# Mutating a minibinder against a STAS domain protein

The target was a STAS domain-containing protein from Thermodesulfobacterium, or possibly one domain of it. Its site was a largely helical surface, edged by loops.

Target sequence: MNDLKRLPYSEDEKMNDLKTLTHLRDEIFETNISLNVKNNEVIVSGDVVSISDYWLIKEKVINLVEKGNKEIIITFNDAEFLSSSIIGFFLKLVLKDRINLKLKAKNPQFRSFMEILGLVKTFQIENNINYTAS

Starting minibinder, 82 residues: SRLEEGIKKLEEQLENLDKELKEAGEEYKDSSQAERNSALLMIMYDFADNILKINKEYGVSEKLLEKVMEIAQTIFQKVLSQ

Backbone model:
Amino acid sequence: MNDLKRLPYSEDEKMNDLKTLTHLRDEIFETNISLNVKNNEVIVSGDVVSISDYWLIKEKVINLVEKGNKEIIITFNDAEFLSSSIIGFFLKLVLKDRINLKLKAKNPQFRSFMEILGLVKTFQIENNINYTAS
Amino acid sequence: SRLEEGIKKLEEQLENLDKELKEAGEEYKDSSQAERNSALLMIMYDFADNILKINKEYGVSEKLLEKVMEIAQTIFQKVLSQ
């Protein structure tokens, strides 16, 4: 299929089209995350910023709850913070649905952000100091 | 039109949010920071869920939903800082 690429489409035209699409995406409200679900763990990559991001995370987590999981891990590869609506959803899981929820984050700013909100213990967020020398 | 009804529903949700956040802010004024923040944050979750349901039913635009969330976040931060 690579042999079917349109050759007259210049690199300058492609770059301008990408900028236009990116601009439209920013104005139209699009997701900026990807999700990978493994057993009872949801792995989130990208910055969690939009209401579509909230909906995608909620959908995957609710699916795990409906399958009967009482323990859920959500791992954020990149996020420094979360929107209030996502945090509220997680609080509902912990405080009302009695789900054993553990949040993990590779970015150390995530724990600092949650500490300011007073939610580190609520979400069982570990210290992010890396101890592994591989 | 269906779009006009959806916009009206979104406006009603924003008015209700303002009331709920102010009431919770007063109700939890003597509570711990974690308890007060949790109450306010769960209100924001309910609000986000409601406006997504409105979009599903009435077909409002995603740009409008993001604007509504911007307004909601402003209200939330004003109450949170009190």
């Amino acid at each position: 299929m690579n042999d079917l690429k349109r050759l007259p489409y210049s690199e300058d035209e492609k770059m301008n089209d990408l900028k236009t699409l990116t601009h439209l995406r920013d104005e139209i409200f699009e997701t900026n995350i990807s999700l990978n679900v493994k057993n009872n763990e949801v792995i989130v990559s990208g910055d969690v910023v939009s209401i579509s991001d909230y909906w995608l995370i909620k959908e995957k987590v609710i699916n795990l709850v409906e399958k009967g999981n009482k323990e859920i891990i959500i791992t954020f590869n990149d996020a420094e913070f979360l929107s209030s609506s996502i945090i509220g959803f997680f609080l509902k899981l912990v405080l009302k649905d009695r789900i054993n929820l553990k949040l993990k984050a590779k970015n150390p700013q995530f724990r600092s952000f949650m500490e300011i909100l007073g939610l580190v213990k609520t979400f069982q967020i570990e210290n992010n100091i890396n101890y592994t020398a591989s | 039109s269906r779009l006009e009804e959806g916009i009206k529903k979104l406006e009603e949700q924003l008015e209700n949010l303002d009331k709920e956040l102010k009431e919770a802010g007063e109700e939890y004024k003597d509570s711990s920071q974690a308890e007060r923040n949790s109450a306010l944050l769960m209100i924001m979750y309910d609000f986000a869920d409601n406006i997504l349901k409105i979009n599903k039913e009435y077909g409002v635009s995603e740009k409008l939903l993001e604007k509504v969330m911007e307004i909601a976040q402003t209200i939330f931060q004003k109450v949170l800082s009190q």

At the outset, binder helix 2 ran from target Ile51, Tyr54 and Trp55, past Lys58 and Lys92, to Leu91 and Leu117. Helix 3 lay alongside, reaching target Phe29, Ser50, Ile51 and Ser84.

All structures and outcomes here were predicted, and none was tested experimentally. At each step, a script mutated the best design so far, the incumbent, and the variant was compared with it.

## Step 1

The pair p.Asp49Leu + p.Glu66Tyr ranked far worse than the starting design. Binder Asp49, on helix 2, had formed a salt bridge with target Lys58, while Glu66, on helix 3, had hydrogen-bonded to the backbone of target Ile51. Losing either carboxylate could have mattered, but the variant could not be placed reliably.

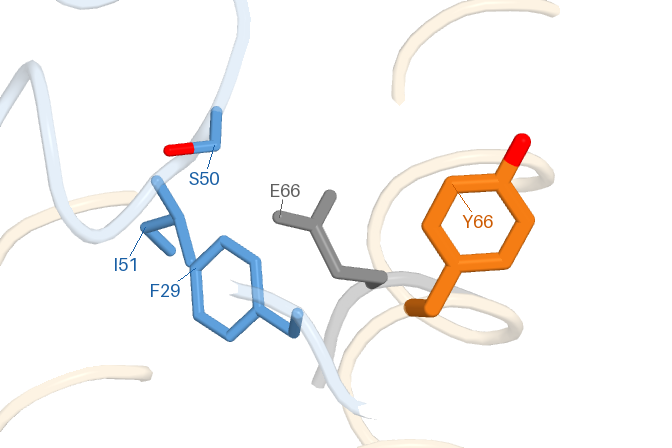
The p.Glu66Tyr mutation on the earlier pose, old side chain gray and new orange, with target Phe29, Ser50 and Ile51 in blue. Each close-up shows one of several predicted models, with close polar atoms joined by dashes; the text counts only contacts that most of the models share.

## Step 2

With p.Leu52Lys + p.Glu62Arg, the design ranked far worse. Binder Leu52 had nestled among target Ile51, Tyr54 and Trp55, and binder Glu62 had rested against target Phe29. No dependable pose emerged. A lysine charge in that hydrophobic cluster was a plausible cause, although the charge reversal at 62 may have contributed.

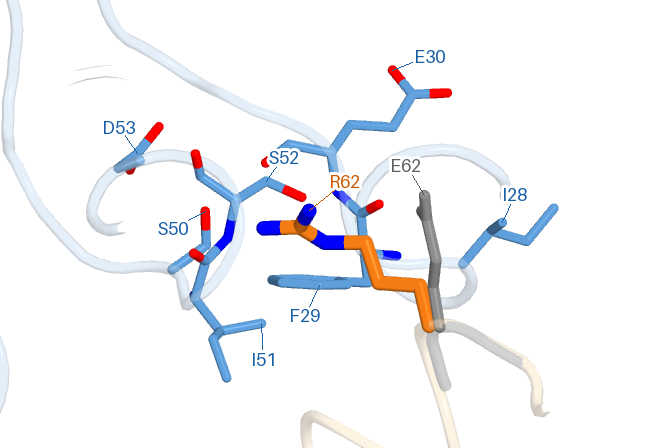
The p.Glu62Arg mutation on the earlier pose, near target Phe29, Glu30 and Ser52.

## Step 3

The helix 2 mutations p.Leu41Phe + p.Ala48Gln ranked worse. The phenylalanine kept leucine's contacts with target Ser84, Ile87 and Leu91 and added Leu117 and Leu119; the glutamine hydrogen-bonded to target Ser85. However, the binder shifted, separating its Ile51 from target Ile51 and its Leu52 from target Tyr54. The extra bulk apparently disturbed packing farther along the helix.

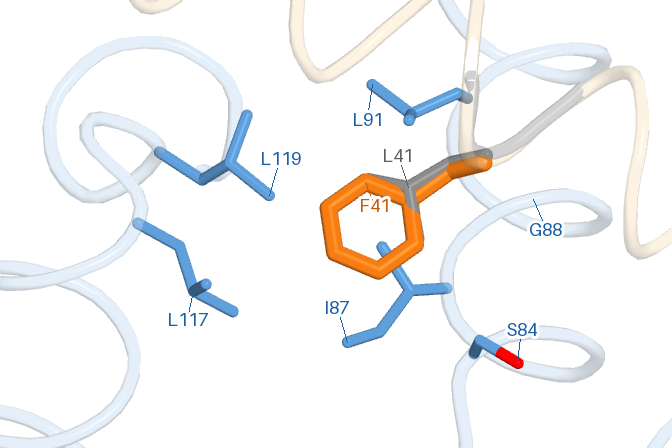
The p.Leu41Phe mutation in the new pose, with target Ile87, Leu91, Leu117 and Leu119.

## Step 4

Introducing p.Asn55His + p.Glu70Ser gave a design that ranked better and became the incumbent. Neither position touched the target consistently, before or after, so local contacts offered no explanation. The pose moved, bringing binder Lys63 and Leu64 against target Leu24 and Leu21, respectively, and taking binder Met42 off target Lys92.

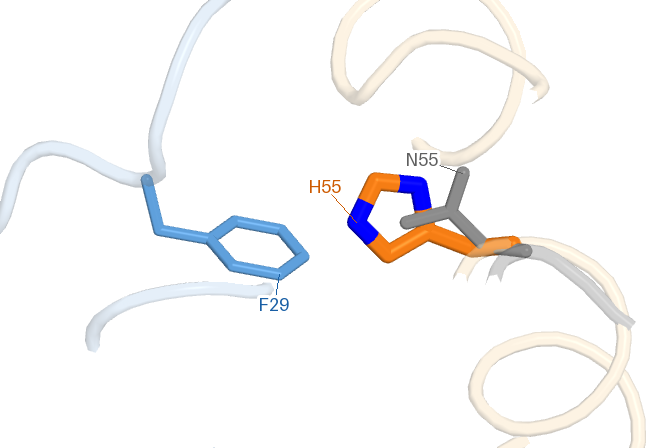
The p.Asn55His mutation in the new pose, with target Phe29.

## Step 5

The variant p.Val60Ala + p.Glu66Gln ranked worse. Binder Gln66 stayed against target Ser50 but lost the glutamate's contact with target Ile51. Position 60, in a binder loop, made no lasting target contact either way, so the cost could have come from the lost packing or from a change within the binder.

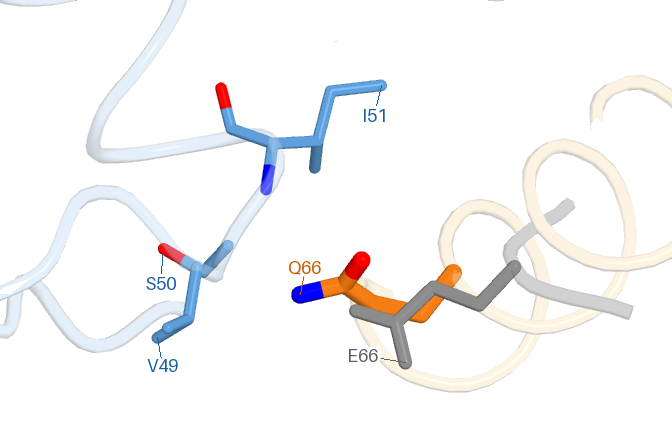
The p.Glu66Gln mutation beside target Val49, Ser50 and Ile51.

## Step 6

Together, p.Leu14Phe + p.Met42Glu ranked far worse, leaving the binder's placement uncertain. Its Met42 had lain against target Leu91, a nonpolar neighbour poorly suited to a carboxylate. Binder Leu14, on helix 1, was outside the interface, though a larger ring there might have strained the fold.

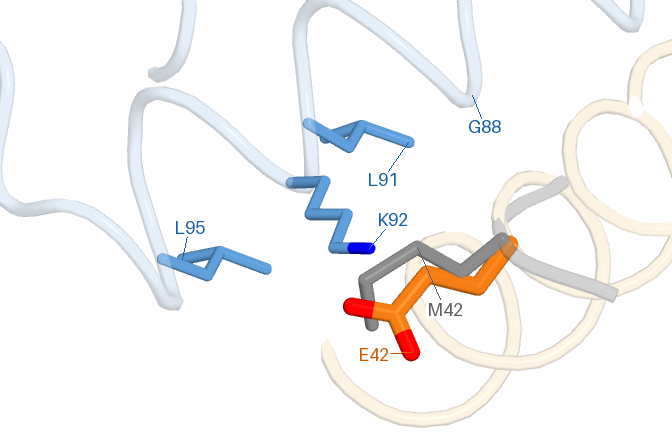
The p.Met42Glu mutation on the earlier pose, facing target Leu91, Lys92 and Leu95.

## Step 7

Next came p.Tyr45Arg + p.Phe76Lys, which ranked far worse. Binder Tyr45 had covered target Tyr54, Gly88, Phe89 and Lys92, and binder Phe76 had leaned on target Ser84. Both rings became positive side chains, and the arginine may have been repelled by target Lys58 and Lys92. There was no trustworthy pose to check this against.

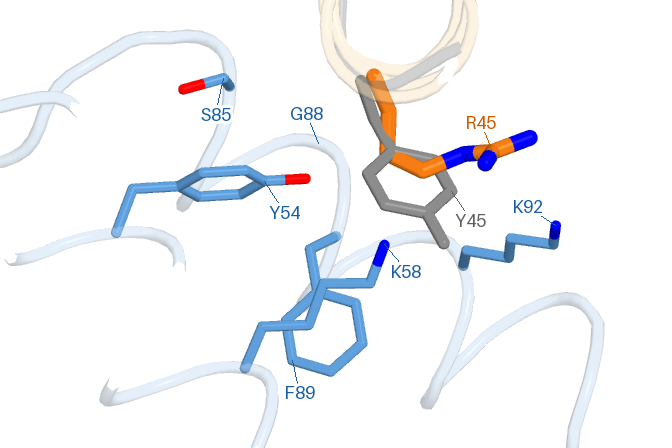
The p.Tyr45Arg mutation on the earlier pose, among target Tyr54, Lys58 and Lys92.

## Step 8

On helix 3, p.Glu62Asp + p.Leu65Phe ranked far worse. In the incumbent, Glu62 touched target Phe29 and hydrogen-bonded to target Ser52, while binder Leu65 just grazed target Ile51. Aspartate may have been too short for that bond, or phenylalanine too large for the space; the modelled complex was too uncertain to tell.

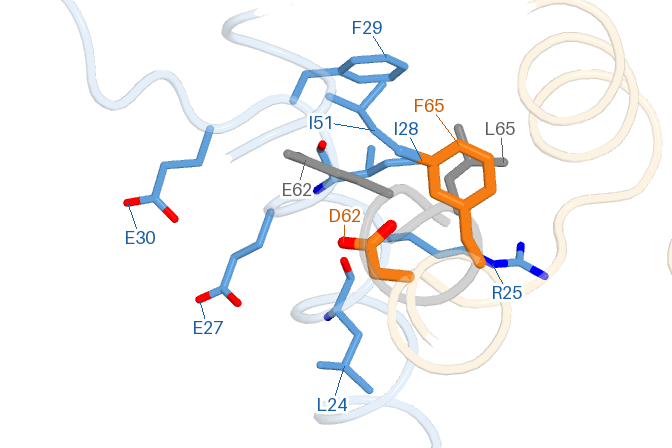
The p.Glu62Asp + p.Leu65Phe mutations near target Ile28, Phe29 and Ile51.

## Step 9

The combination p.Gln33Ile + p.Glu62Gln ranked far better and was carried forward. Binder Gln62 retained the contacts with target Phe29 and Ser52, and now touched target Glu30 and hydrogen-bonded to its backbone. Binder Ile33 gave up a hydrogen bond to the backbone of target Ile116, only brushing that residue and target Leu117. A neutral amide of glutamate's length may have sat more comfortably beside the acidic Glu30, but neither mutation was tested alone.

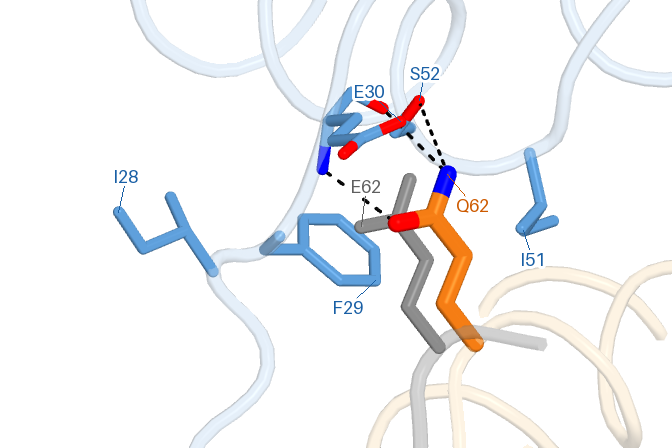
The p.Glu62Gln mutation with target Phe29, Glu30 and Ser52.

## Step 10

After p.Ile33Val + p.Leu80Arg, the ranking was about the same, and the incumbent stayed. Valine skimmed target Ile116 and Leu117 as isoleucine had. Binder Arg80 made fuller contact with target Leu117, and binder Ala34 reached target Gly118, without evident benefit from this extra packing at the edge.

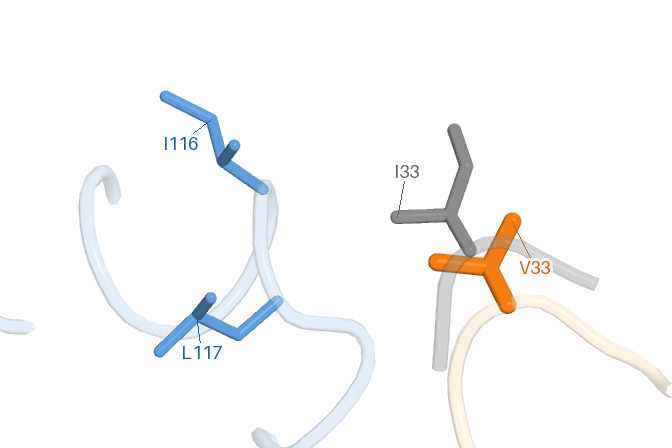
The p.Ile33Val mutation beside target Ile116 and Leu117.

## Step 11

The design carrying p.Tyr45Trp + p.Ala48Ile ranked far worse. Tryptophan kept tyrosine's neighbours and hydrogen-bonded to target Tyr54, while binder position 48 exchanged target Tyr54 for Ser85. The pose shifted, making new contacts with target Ile28 and Leu95 but pulling binder Met44 off target Ser84 and breaking binder Gln62's bond to target Glu30. As in step 3, a larger residue at 48 accompanied displacement, suggesting limited room.

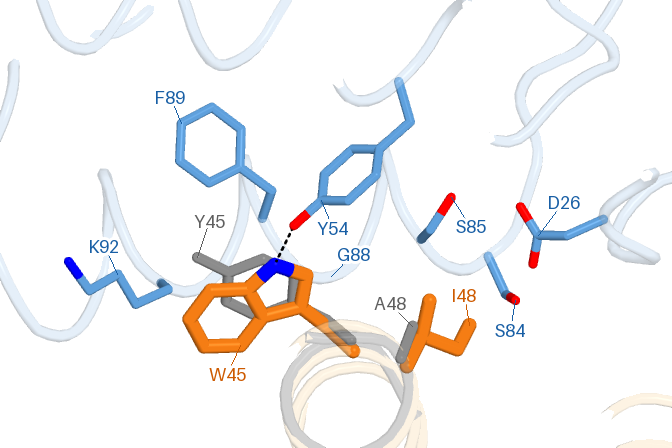
The p.Tyr45Trp + p.Ala48Ile mutations in the new pose, with target Tyr54, Ser85 and Phe89.

## Step 12

With p.Met42Lys + p.Lys67His, the variant ranked far worse and found no convincing position on the target. Binder Met42 had contacted target Leu91 and Lys92, so lysine there risked both burial and repulsion. Binder Lys67 had touched target Tyr9 and formed a salt bridge with target Asp17, which a mostly neutral histidine would be unlikely to preserve.

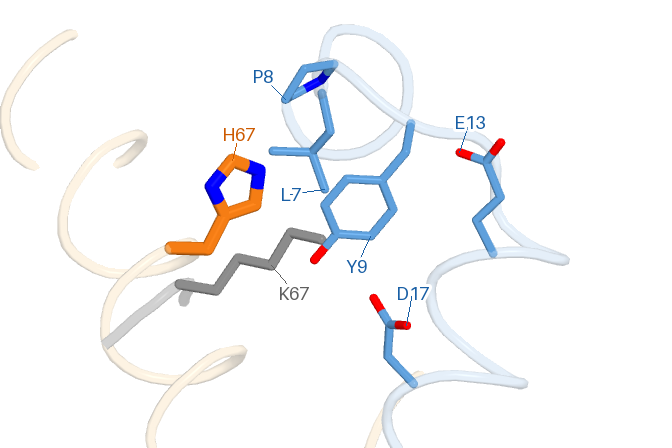
The p.Lys67His mutation near target Tyr9, Glu13 and Asp17.

## Step 13

The mutations p.Tyr45Glu + p.Gln73Asn ranked better, giving a new incumbent. Binder Glu45 kept tyrosine's packing partners, added target Ser85, hydrogen-bonded to target Tyr54 and formed salt bridges with target Lys58 and Lys92. As the pose shifted, binder Asp46 also paired with target Lys92, while binder Asp49 lost a hydrogen bond to target Tyr54. The shorter amide at 73 preserved the bond to target Ser84. Charge complementarity seemed the likeliest explanation, although the two mutations were not separated.

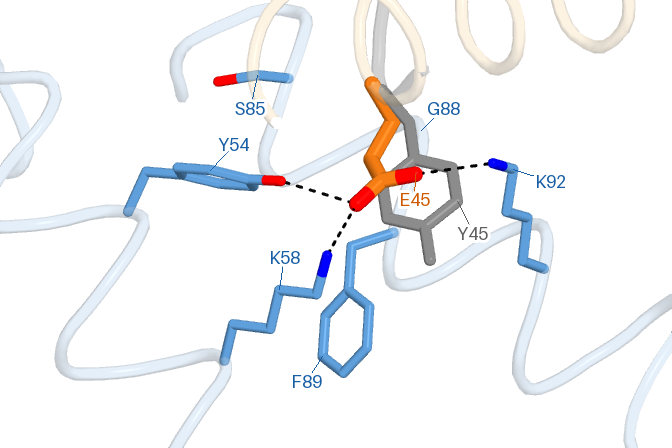
The p.Tyr45Glu mutation in the new pose, with target Tyr54, Lys58 and Lys92.

## Step 14

The pair p.Leu52Phe + p.Met69Phe ranked about level with the incumbent and was not kept. Binder Phe52 held on to target Trp55 and reached Phe29, but left Ile51 and Tyr54. Binder Phe69 retained target Ile51 and added Ser50, Ser83 and Ser85. Both rings were accommodated, perhaps with gains and losses cancelling.

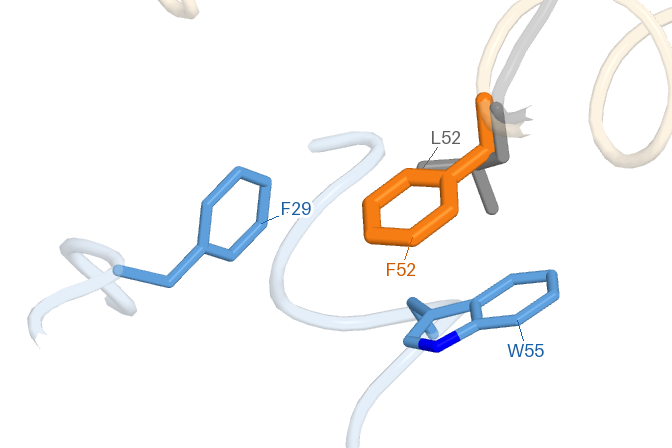
The p.Leu52Phe mutation in the new pose, with target Phe29 and Trp55.

## Step 15

Applying p.Glu57Arg + p.Glu66Gln left the ranking essentially unchanged, so the incumbent stood. Binder position 57 had no steady partner on the target. This time binder Gln66 kept both the contact with target Ser50 and the hydrogen bond to target Ile51's backbone, suggesting that a charge at 66 was dispensable in this background.

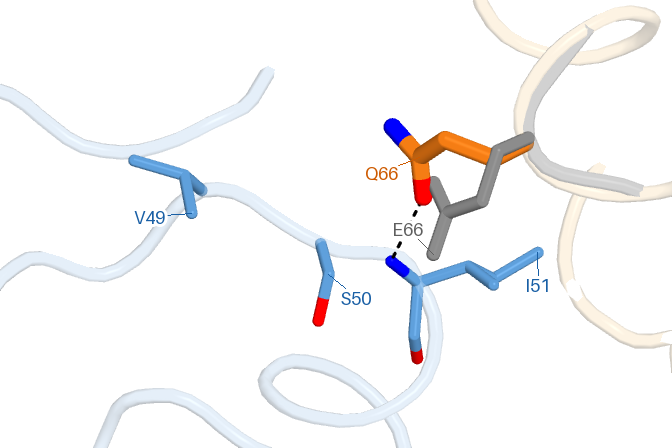
The p.Glu66Gln mutation in the new pose, beside target Val49, Ser50 and Ile51.

## Step 16

The variant p.Glu45Ala + p.Asp49Asn ranked worse. Binder Ala45 reached only target Gly88 and Phe89, and binder Asn49 replaced its salt bridge with hydrogen bonds to target Tyr54 and Lys58. Neutral bonds apparently did not make up for the lost ion pairs and packing, consistent with the reading of step 13.

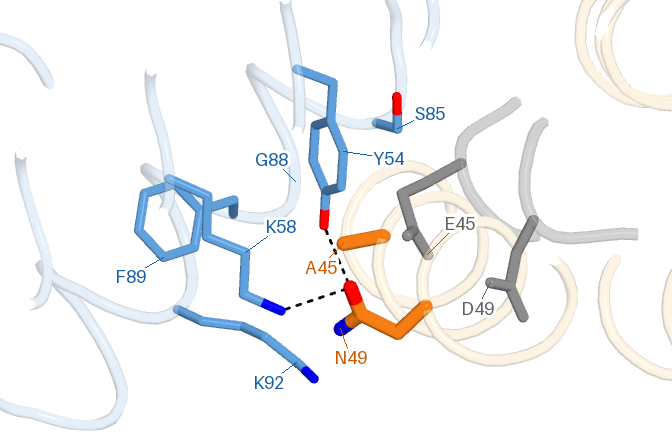
The p.Glu45Ala + p.Asp49Asn mutations facing target Tyr54, Lys58, Phe89 and Lys92.

## Step 17

There was no real change in rank with p.Ser1Asn + p.His55Gln, and neither mutation was retained. Binder positions 1, at the amino terminus, and 55, on helix 2, lacked persistent target contacts in both designs. A new contact between binder Ile75 and target Leu4 brought no apparent advantage.

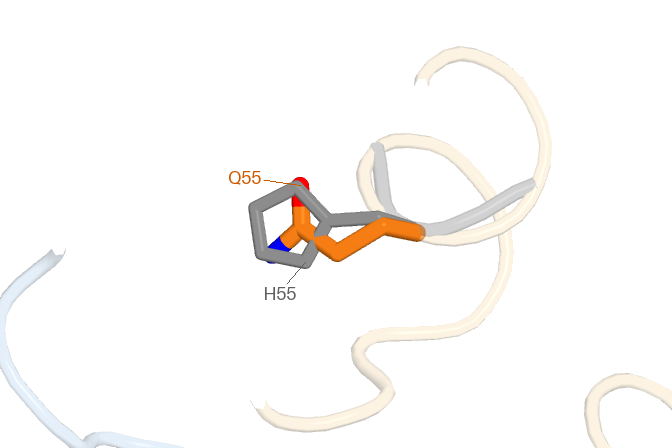
The p.His55Gln mutation in the new pose, with no target residue close enough to draw.

## Step 18

The combination p.Arg2Lys + p.Leu52Phe ranked about the same, leaving the incumbent in place. Binder position 2 stayed outside the interface. In a shifted pose, binder Phe52 touched target Ile51 and Trp55 but lost Tyr54, while binder Asp49 met target Trp55. Again, phenylalanine seemed an acceptable substitute for leucine.

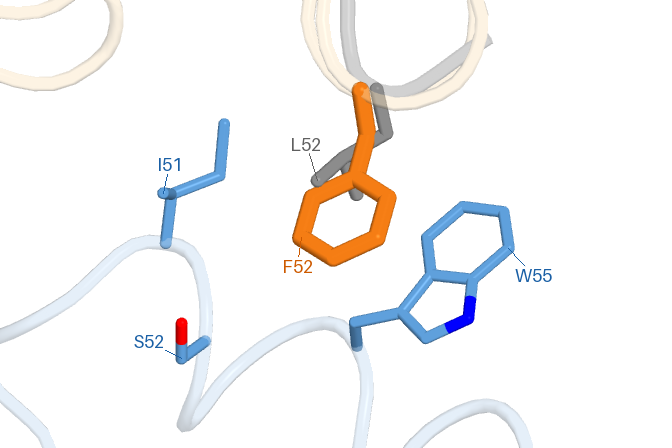
The p.Leu52Phe mutation in the new pose, near target Ile51, Ser52 and Trp55.

## The final design and what the target wants

The best design came from step 13 and ranked far better than the start, with a confidently predicted interface. It carried p.Gln33Ile + p.Tyr45Glu + p.Asn55His + p.Glu62Gln + p.Glu70Ser + p.Gln73Asn.

Final sequence: SRLEEGIKKLEEQLENLDKELKEAGEEYKDSSIAERNSALLMIMEDFADNILKIHKEYGVSQKLLEKVMSIANTIFQKVLSQ

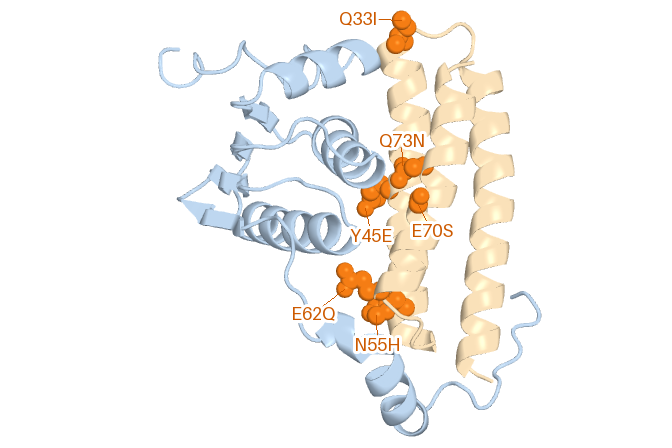
The final complex, target pale blue and binder pale orange, with side chains that differ from the start as orange spheres.

The predictions favored a helix 2 with an acidic centre and hydrophobic flanks. Binder Glu45, Asp46 and Asp49 faced target Lys58 and Lys92. On one side, binder Leu41 and Met42 covered target Leu91; on the other, leucine at 52 met target Ile51, Tyr54 and Trp55, with phenylalanine tolerated. A small alanine at 48 fitted against target Tyr54.

On helix 3, they favored hydrogen-bonding side chains: glutamine at 62 for target Ser52, glutamate at 66 (or, in one background, glutamine) for the backbone of target Ile51, and an amide at 73 for target Ser84. Binder Leu65 and Met69 supplied nonpolar packing around target Ile51, as binder Phe76 did at target Ser84.

The predictions disfavored designs with a charge at binder position 42, positive residues at 45, 52, 62 or 76, extra bulk at 48, loss of the acid at 49, or a shortened 62 beside an enlarged 65. Because mutations always came in pairs, each of these preferences remained an inference.